Reshaping a nanobody against a YCII-related protein

The target, a YCII-related domain-containing protein from an unclassified Novosphingobium: MGKYVMVVQSAAVPGKEAEYRDWYDAVHFHEICAIPGITGGRRLEPTGVAMGGDGPQSLVLYEIEADDPGAVMAEMAARSADGRITRSEFMDRSQSKLWIYADREMEG

The starting binder, a 121-residue nanobody: QVQLQESGGGVVGPGGSLRLACAFSGRGFVVVAAAWFRQTPGEERDFVAAINYTGTKISYGDFVEGRFTITRDNAKNTVNLQMNFLKPEDTADYYCAALAFYKFDSGEDYWGQGTQVTVSS

Modelled complex:
């Protein structure tokens, strides 16, 4: 059983930011958190404080506890295919990116 | 892009065995399901076997009759087809197929080039 973080960057279609936020908060976040192995998440927004360029419009960190984080990713894709994870016309799909990272063990 | 490469085809006598392998290459995807199909010249592709990511859902075409076994190794990004008790009727080009997602809501089908299996009578 390992611990991971799924990092999701996304953005709204220009001009649909409020609709995208509301849909994500009310629907999408909870659909993702229902996937076996996802134990919670944090929805994050940029503060405007940055170095080296702007960050993504939307960032979500989902906590994962699983033997194989690939299985979490595969289940998410399967649920999107069968409709248990809904699509939104307010999401700019060209800006969507998603990675899974593991903790790096450090002393401290 | 996902690329699929089959291997393990060849010539065997009736009753023989072959093990086909399909290797997935590329980055940034998840293969949610993989399958084997076969085709003889002038015919449509016949379904042979399919397996999901975790190996918990497996199906076989009726003609398999318990002779073939599909397995999957996610660490190696491979899907294998163990074929036992081969018959001349099993002679065909065997193709690997994959349902792959680069984004969680956008799955696409990918196909390999095929590997020939010939069962000599």

Numbering runs sequentially along each chain, without an antibody scheme. The site centers on a helical, alanine-rich stretch of the target from Gly70 to Ala81, with His28, Asp68 and residues from Ile85 to Ser94 around it. All structures and outcomes here are computed rather than measured.

The binder's Val30 and Val32, in CDR1, rest on target Ala74, and Val30 also reaches Met73. In CDR2, Tyr53 hydrogen bonds to target Asp68 and lies across Gly70, Ala71 and Ala74. In CDR3, Phe101 meets target Ala77, while Phe104 sits against His28, Met76 and Ser80. Binder Lys103 hydrogen bonds to the backbone of target Arg93, and Asp105 forms a salt bridge with that arginine and a backbone hydrogen bond to Arg87.

Each mutant carries substitutions in the binder and is compared with the template, the best design so far.

The predicted change in binding for Val32Trp with Tyr53Asn is a large decrease. Both original residues touch target Ala74, and the mutant has no reliable placement. Tryptophan may crowd the helix, or asparagine may cover too little of it.

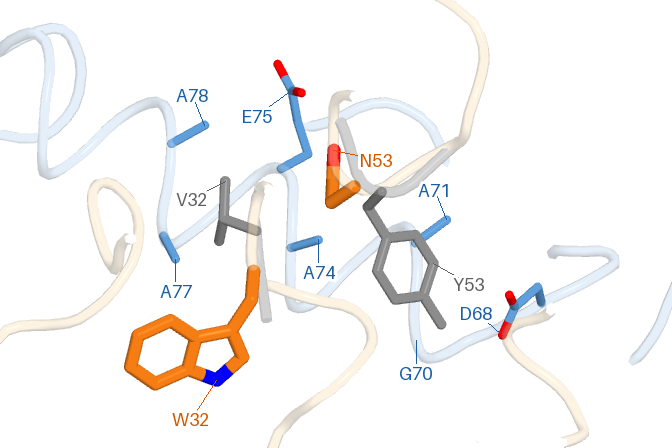
Val32Trp and Tyr53Asn laid onto the template's pose near target Asp68, Ala74 and Ala78, with old side chains gray, new ones orange and target residues blue. The close-ups each come from a single predicted structure, whose polar contacts are dashed; the text follows the consensus of the predictions, so the two can differ.

With Tyr53Glu, binding is predicted to be greatly weakened relative to the template. No dependable complex emerges. Glutamate removes the ring and would bring a negative charge toward target Asp68, where tyrosine offers a hydrogen bond.

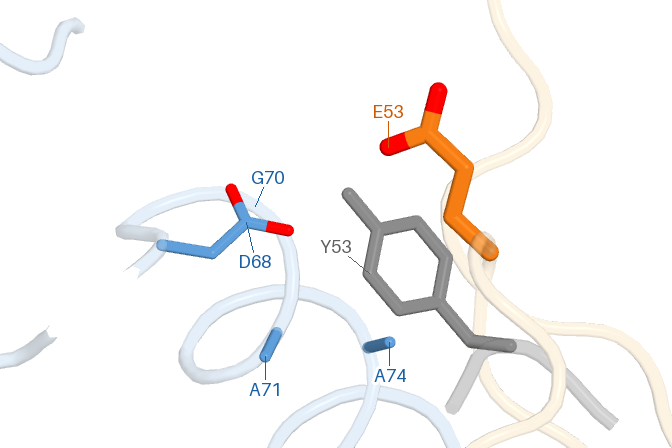
Tyr53Glu beside target Asp68, Gly70, Ala71 and Ala74.

For mutant Ser106Gly, modelled target binding is sharply diminished. This CDR3 serine has no consistent contact with the target, so contacts do not explain why the pose becomes uncertain. Glycine's flexibility may unsettle the loop.

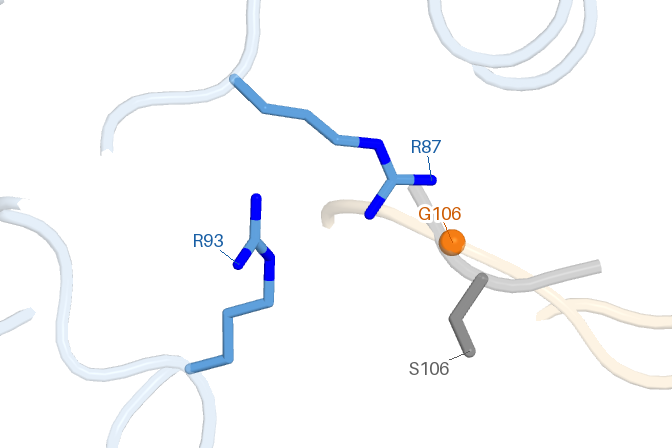
Ser106Gly with target Arg87 and Arg93.

Tyr53Leu brings a large decrease in predicted binding, with no convincing pose. Leucine is hydrophobic, but it has neither a flat face for target Gly70 and the alanines nor a hydroxyl for Asp68. Hydrophobicity alone seems insufficient here.

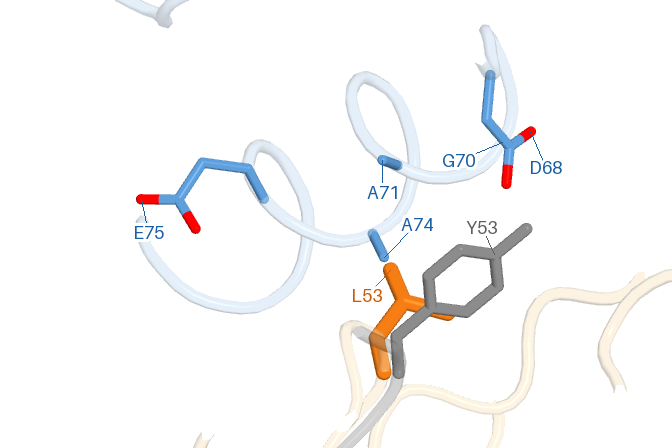
Tyr53Leu laid onto the template's pose near target Asp68, Gly70, Ala71 and Ala74.

With Phe101Tyr, predicted binding is improved, and this mutant becomes the template. The ring still rests on target Ala77, and the added hydroxyl finds no hydrogen-bond partner on the target. Binder Phe104 now reaches target Met91, so the benefit may come from a small shift in CDR3.

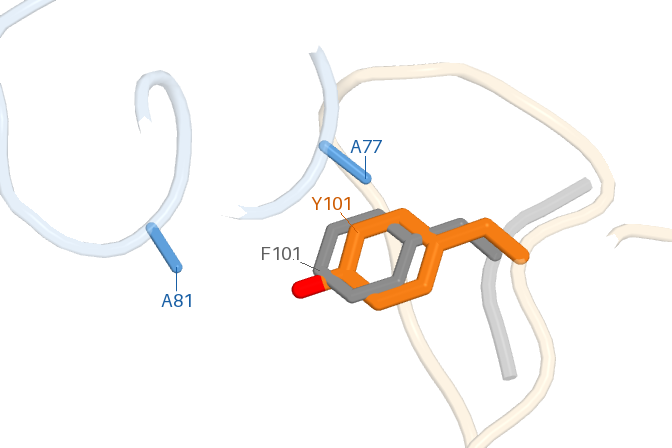
Phe101Tyr beside target Ala77 and Ala81.

In the mutant pairing Tyr53Lys with Lys103Arg, expected binding is greatly diminished. Lysine could in principle pair with target Asp68, and arginine could keep the bond to the Arg93 backbone, but the complex cannot be placed with confidence. Losing the tyrosine is a plausible cause, though the arginine's effect is unknown.

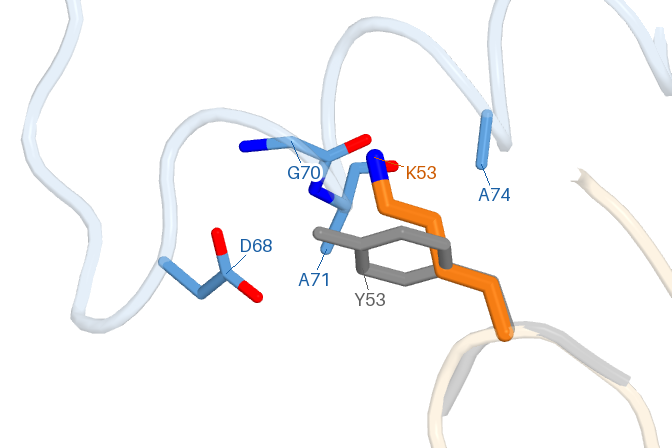
Tyr53Lys laid onto the template's pose near target Asp68, Gly70, Ala71 and Ala74.

The computed change in binding for Phe104Leu is a decrease. Leucine keeps target Met76 and Ser80 and picks up Ala77, but gives up His28 and Met91. Binder Lys103 also loses its bond to the Arg93 backbone. The smaller side chain appears to leave this patch underfilled.

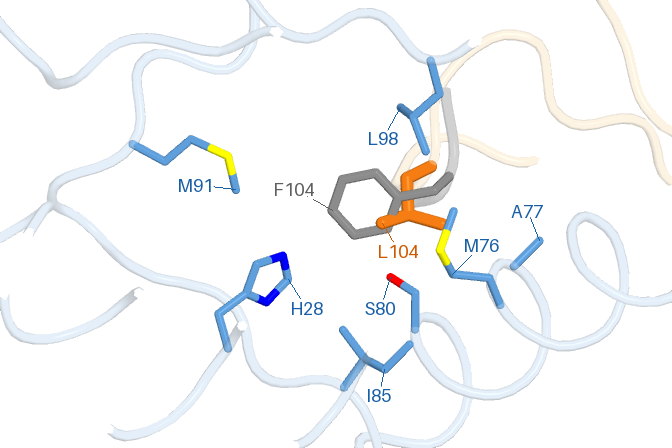
Phe104Leu among target His28, Met76, Ala77, Ser80 and Met91.

With Phe104Leu and Asp105Trp together, predicted binding is improved, giving a new template. Position 105 loses its salt bridge to target Arg93 and its backbone bond to Arg87. In exchange, tryptophan nestles among His28, Ser80, Ile85, Thr86, Arg87, Met91 and Arg93, hydrogen bonding to the Ile85 backbone and, through its own backbone, to Ser80. The Leu104 backbone and Ser106 of the binder each gain a hydrogen bond to Arg93.

Since Phe104Leu alone lowers predicted binding, the tryptophan is what turns the result around. It takes over His28 and Met91, perhaps using room that the leucine frees.

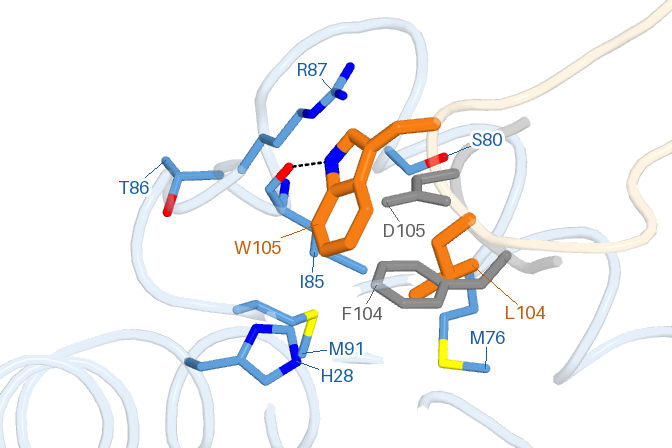
Phe104Leu and Asp105Trp among target His28, Met76, Ser80, Ile85, Arg87 and Met91.

For the mutant with Tyr101Phe and Ser106Gln, modelled binding is enhanced, and both substitutions enter the template. The restored phenylalanine touches target Ala81 as well as Ala77, and binder Val32 gains Ala78. Gln106 only grazes target Arg93, and the hydrogen bonds to it from positions 104 and 106 disappear. Closer nonpolar contact along the helix may outweigh those losses, but neither substitution can be credited separately.

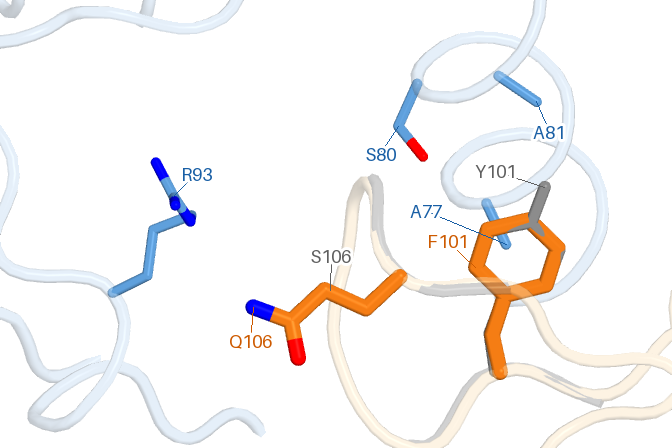
Tyr101Phe and Ser106Gln near target Ala77, Ser80, Ala81 and Arg93.

Tyr53Gln with Trp105His gives a large decrease in predicted binding, and the pose is unresolved. Both replacements can hydrogen bond, but glutamine lacks a ring to lay on the target helix, and histidine offers much less surface to the pocket around Ile85 and Met91.

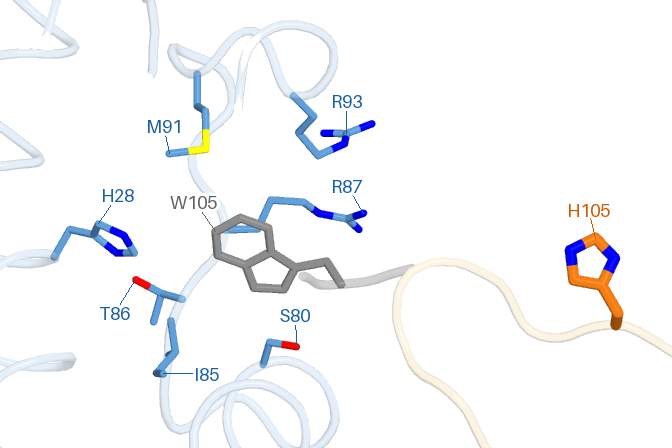
Trp105His laid onto the template's pose among target His28, Ser80, Ile85, Arg87 and Met91.

With Leu104Phe and Trp105Asp, binding is predicted to be much weaker than the template's. The original pair resumes its old roles: phenylalanine covers target His28 and Met91, and aspartate bonds to Arg87 and Arg93. The salt bridge apparently cannot make up for tryptophan's broad contact and its bonds to Ser80 and Ile85.

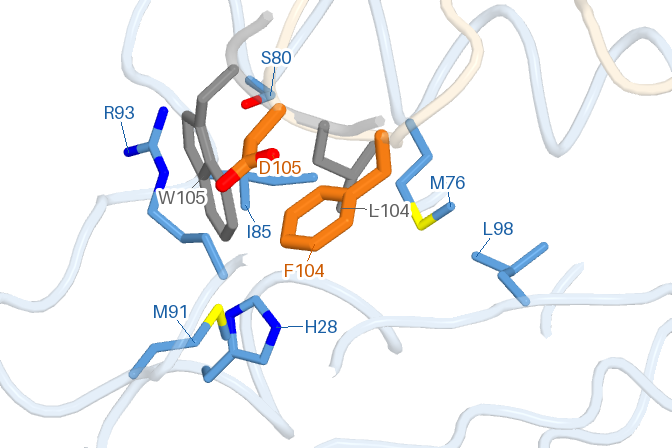
Leu104Phe and Trp105Asp with target His28, Met76, Ser80, Met91 and Arg93.

In the mutant combining Tyr53Leu and Trp105Ser, computed binding is strongly diminished, with no trustworthy placement. The ring beside target Asp68 is gone, and serine is probably far too small to span the pocket from His28 to Ile85.

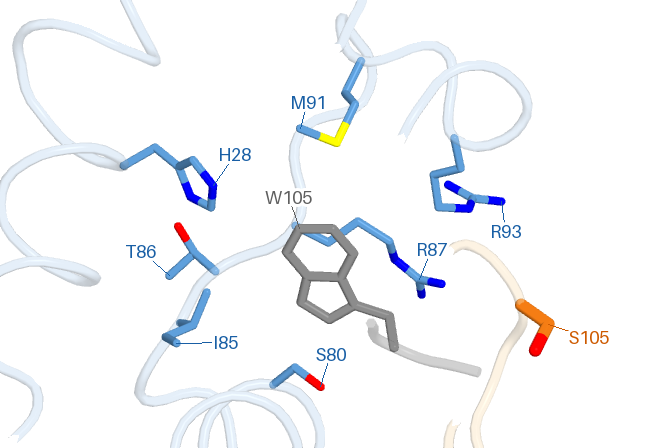
Trp105Ser laid onto the template's pose among target His28, Ile85, Arg87 and Met91.

The predicted change for Phe101Tyr with Leu104Trp is a decrease in binding. Trp104 reaches target His28, Ile85 and Met91, territory already used by binder Trp105. That residue loses His28 and its bond to Ser80, though it gains contact with Ser96 and a backbone bond to Arg87. The two tryptophans may be competing for space. Meanwhile, position 101 loses target Ala81 and Val32 loses Ala78, so the tyrosine that helped an earlier template may be a cost here.

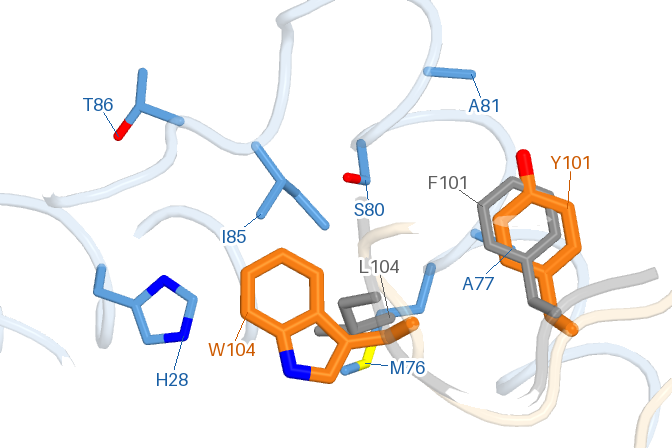
Phe101Tyr and Leu104Trp near target His28, Met76, Ala77, Ala81 and Ile85.

With Tyr53Leu alone on this template, expected binding is greatly weakened. The nanobody again has no well-defined position, suggesting that the remodelled CDR3 cannot compensate for losing tyrosine's hold on target Asp68 and the helix.

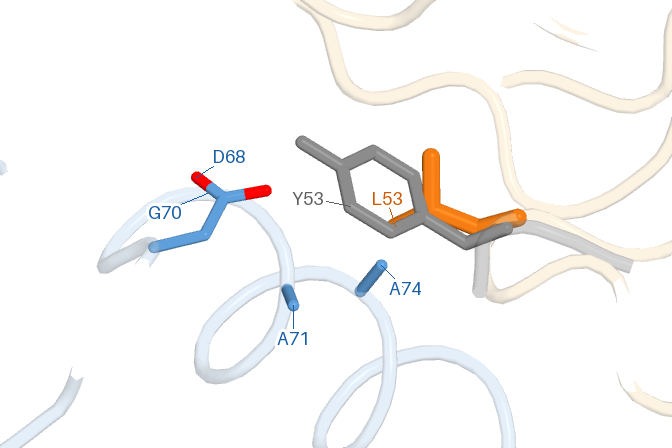
Tyr53Leu beside target Asp68, Gly70, Ala71 and Ala74.

For the mutant carrying Val32Pro and Tyr53Asn, predicted binding is sharply diminished, and no reliable complex forms in the model. Proline could distort CDR1 where valine meets target Ala78, but losing Tyr53 may be explanation enough.

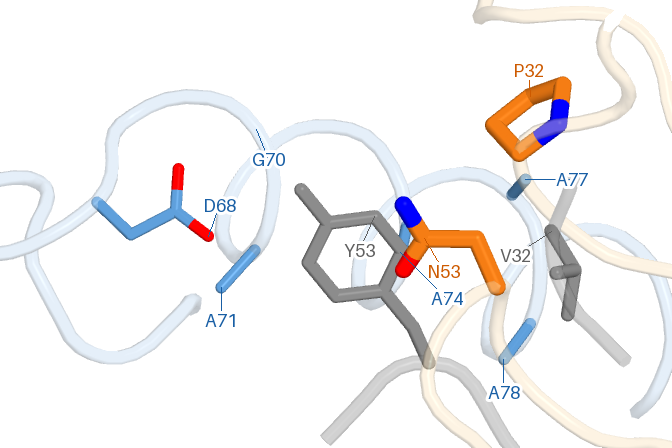
Val32Pro and Tyr53Asn near target Asp68, Ala71, Ala74 and Ala78.

Trp105Leu produces a large decrease in modelled binding and leaves the pose uncertain. Leucine has neither the broad indole ring nor its NH, the likely donor to the target's Ile85 backbone. This single substitution suggests that the pocket needs more than a merely hydrophobic occupant.

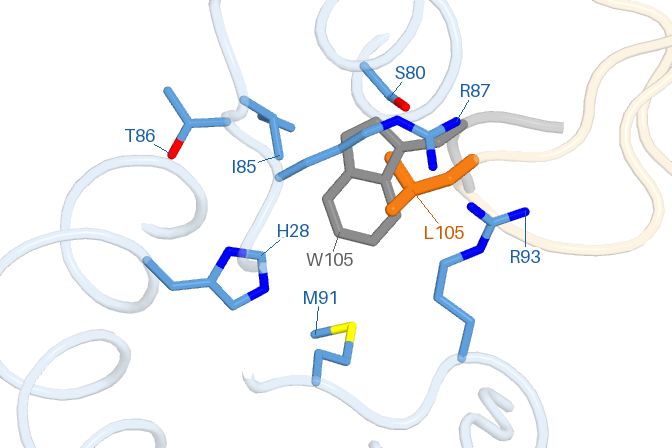
Trp105Leu among target His28, Ser80, Ile85, Arg87 and Met91.

With Tyr53Gly and Leu104Arg, predicted binding is far weaker relative to the template, and there is no credible placement. Glycine removes the side chain facing target Asp68 entirely, while arginine would bring a charge to the largely nonpolar surface at Met76 and Ala77. Either could contribute.

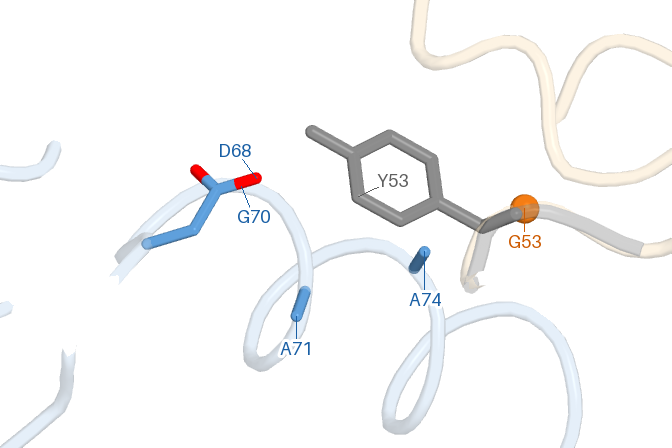
Tyr53Gly laid onto the template's pose near target Asp68, Gly70, Ala71 and Ala74.

In the mutant with Val30Tyr and Tyr53Trp, expected binding is greatly diminished, with no settled pose. Position 53 stays aromatic but changes shape and loses its hydroxyl, while a bulky ring replaces the valine against target Met73 and Ala74. Crowding is plausible, since both original residues touch Ala74.

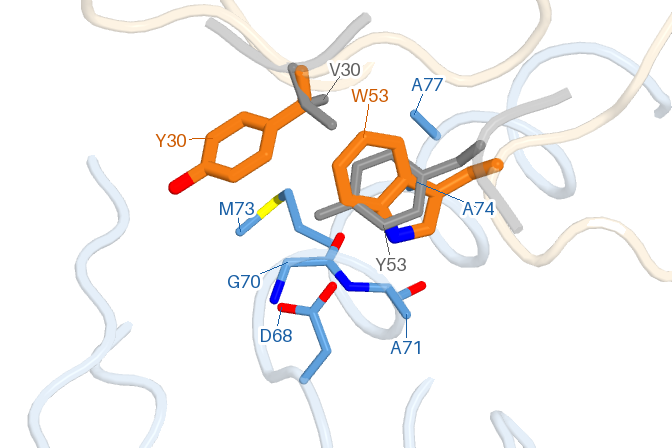
Val30Tyr and Tyr53Trp near target Asp68, Gly70, Met73 and Ala74.

The computed change for Tyr53Leu with Phe101Ser is a large decrease in binding, again without a dependable pose. Serine gives up the ring that covers target Ala77 and Ala81, but Tyr53Leu alone has a similar outcome, so this says little about position 101.

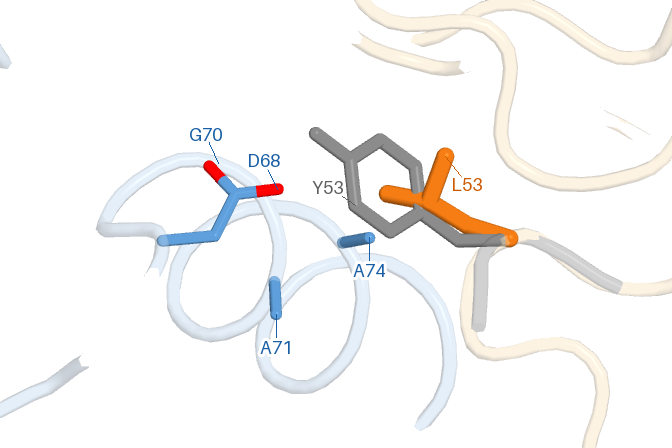
Tyr53Leu laid onto the template's pose near target Asp68, Gly70, Ala71 and Ala74.

The best design overall differs from the start by Phe104Leu, Asp105Trp and Ser106Gln. Its interface is modelled with confidence, and its predicted binding is far better than the starting nanobody's.

Its sequence: QVQLQESGGGVVGPGGSLRLACAFSGRGFVVVAAAWFRQTPGEERDFVAAINYTGTKISYGDFVEGRFTITRDNAKNTVNLQMNFLKPEDTADYYCAALAFYKLWQGEDYWGQGTQVTVSS

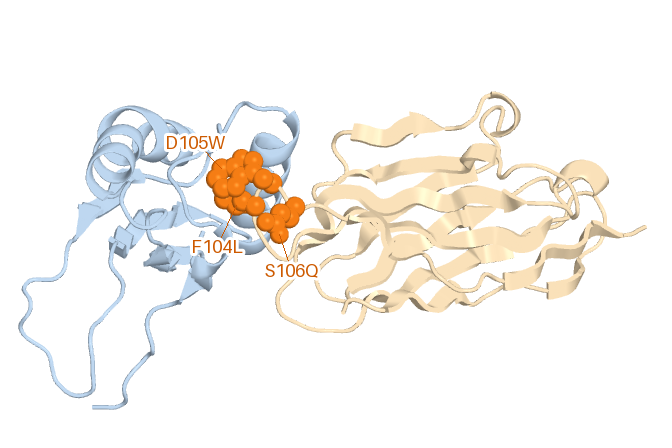
The whole final complex, with the target pale blue, the binder pale orange and the side chains that differ from the start as orange spheres.

For this target, the predictions favor two aromatic anchors on the binder. Tyr53 lays a flat ring over the target's Gly70, Ala71 and Ala74 while hydrogen bonding to Asp68, and every mutant that replaces it fares far worse. Trp105 fills the pocket around target His28, Ile85 and Met91 and bonds to the Ile85 backbone, a role that none of the smaller residues tried appears to match.

Around these anchors, the predictions favor nonpolar side chains that fit the target helix: leucine at binder position 104 when tryptophan follows it, and an aromatic ring at 101, phenylalanine in the best design. Val30 and Val32 supply compact contacts and Lys103 bonds to the target's Arg93 backbone, though none is tested alone. The predictions argue against glycine at 106, against a second tryptophan at 104 (tried only alongside Tyr101), and against trading the filled pocket for a salt bridge to Arg93.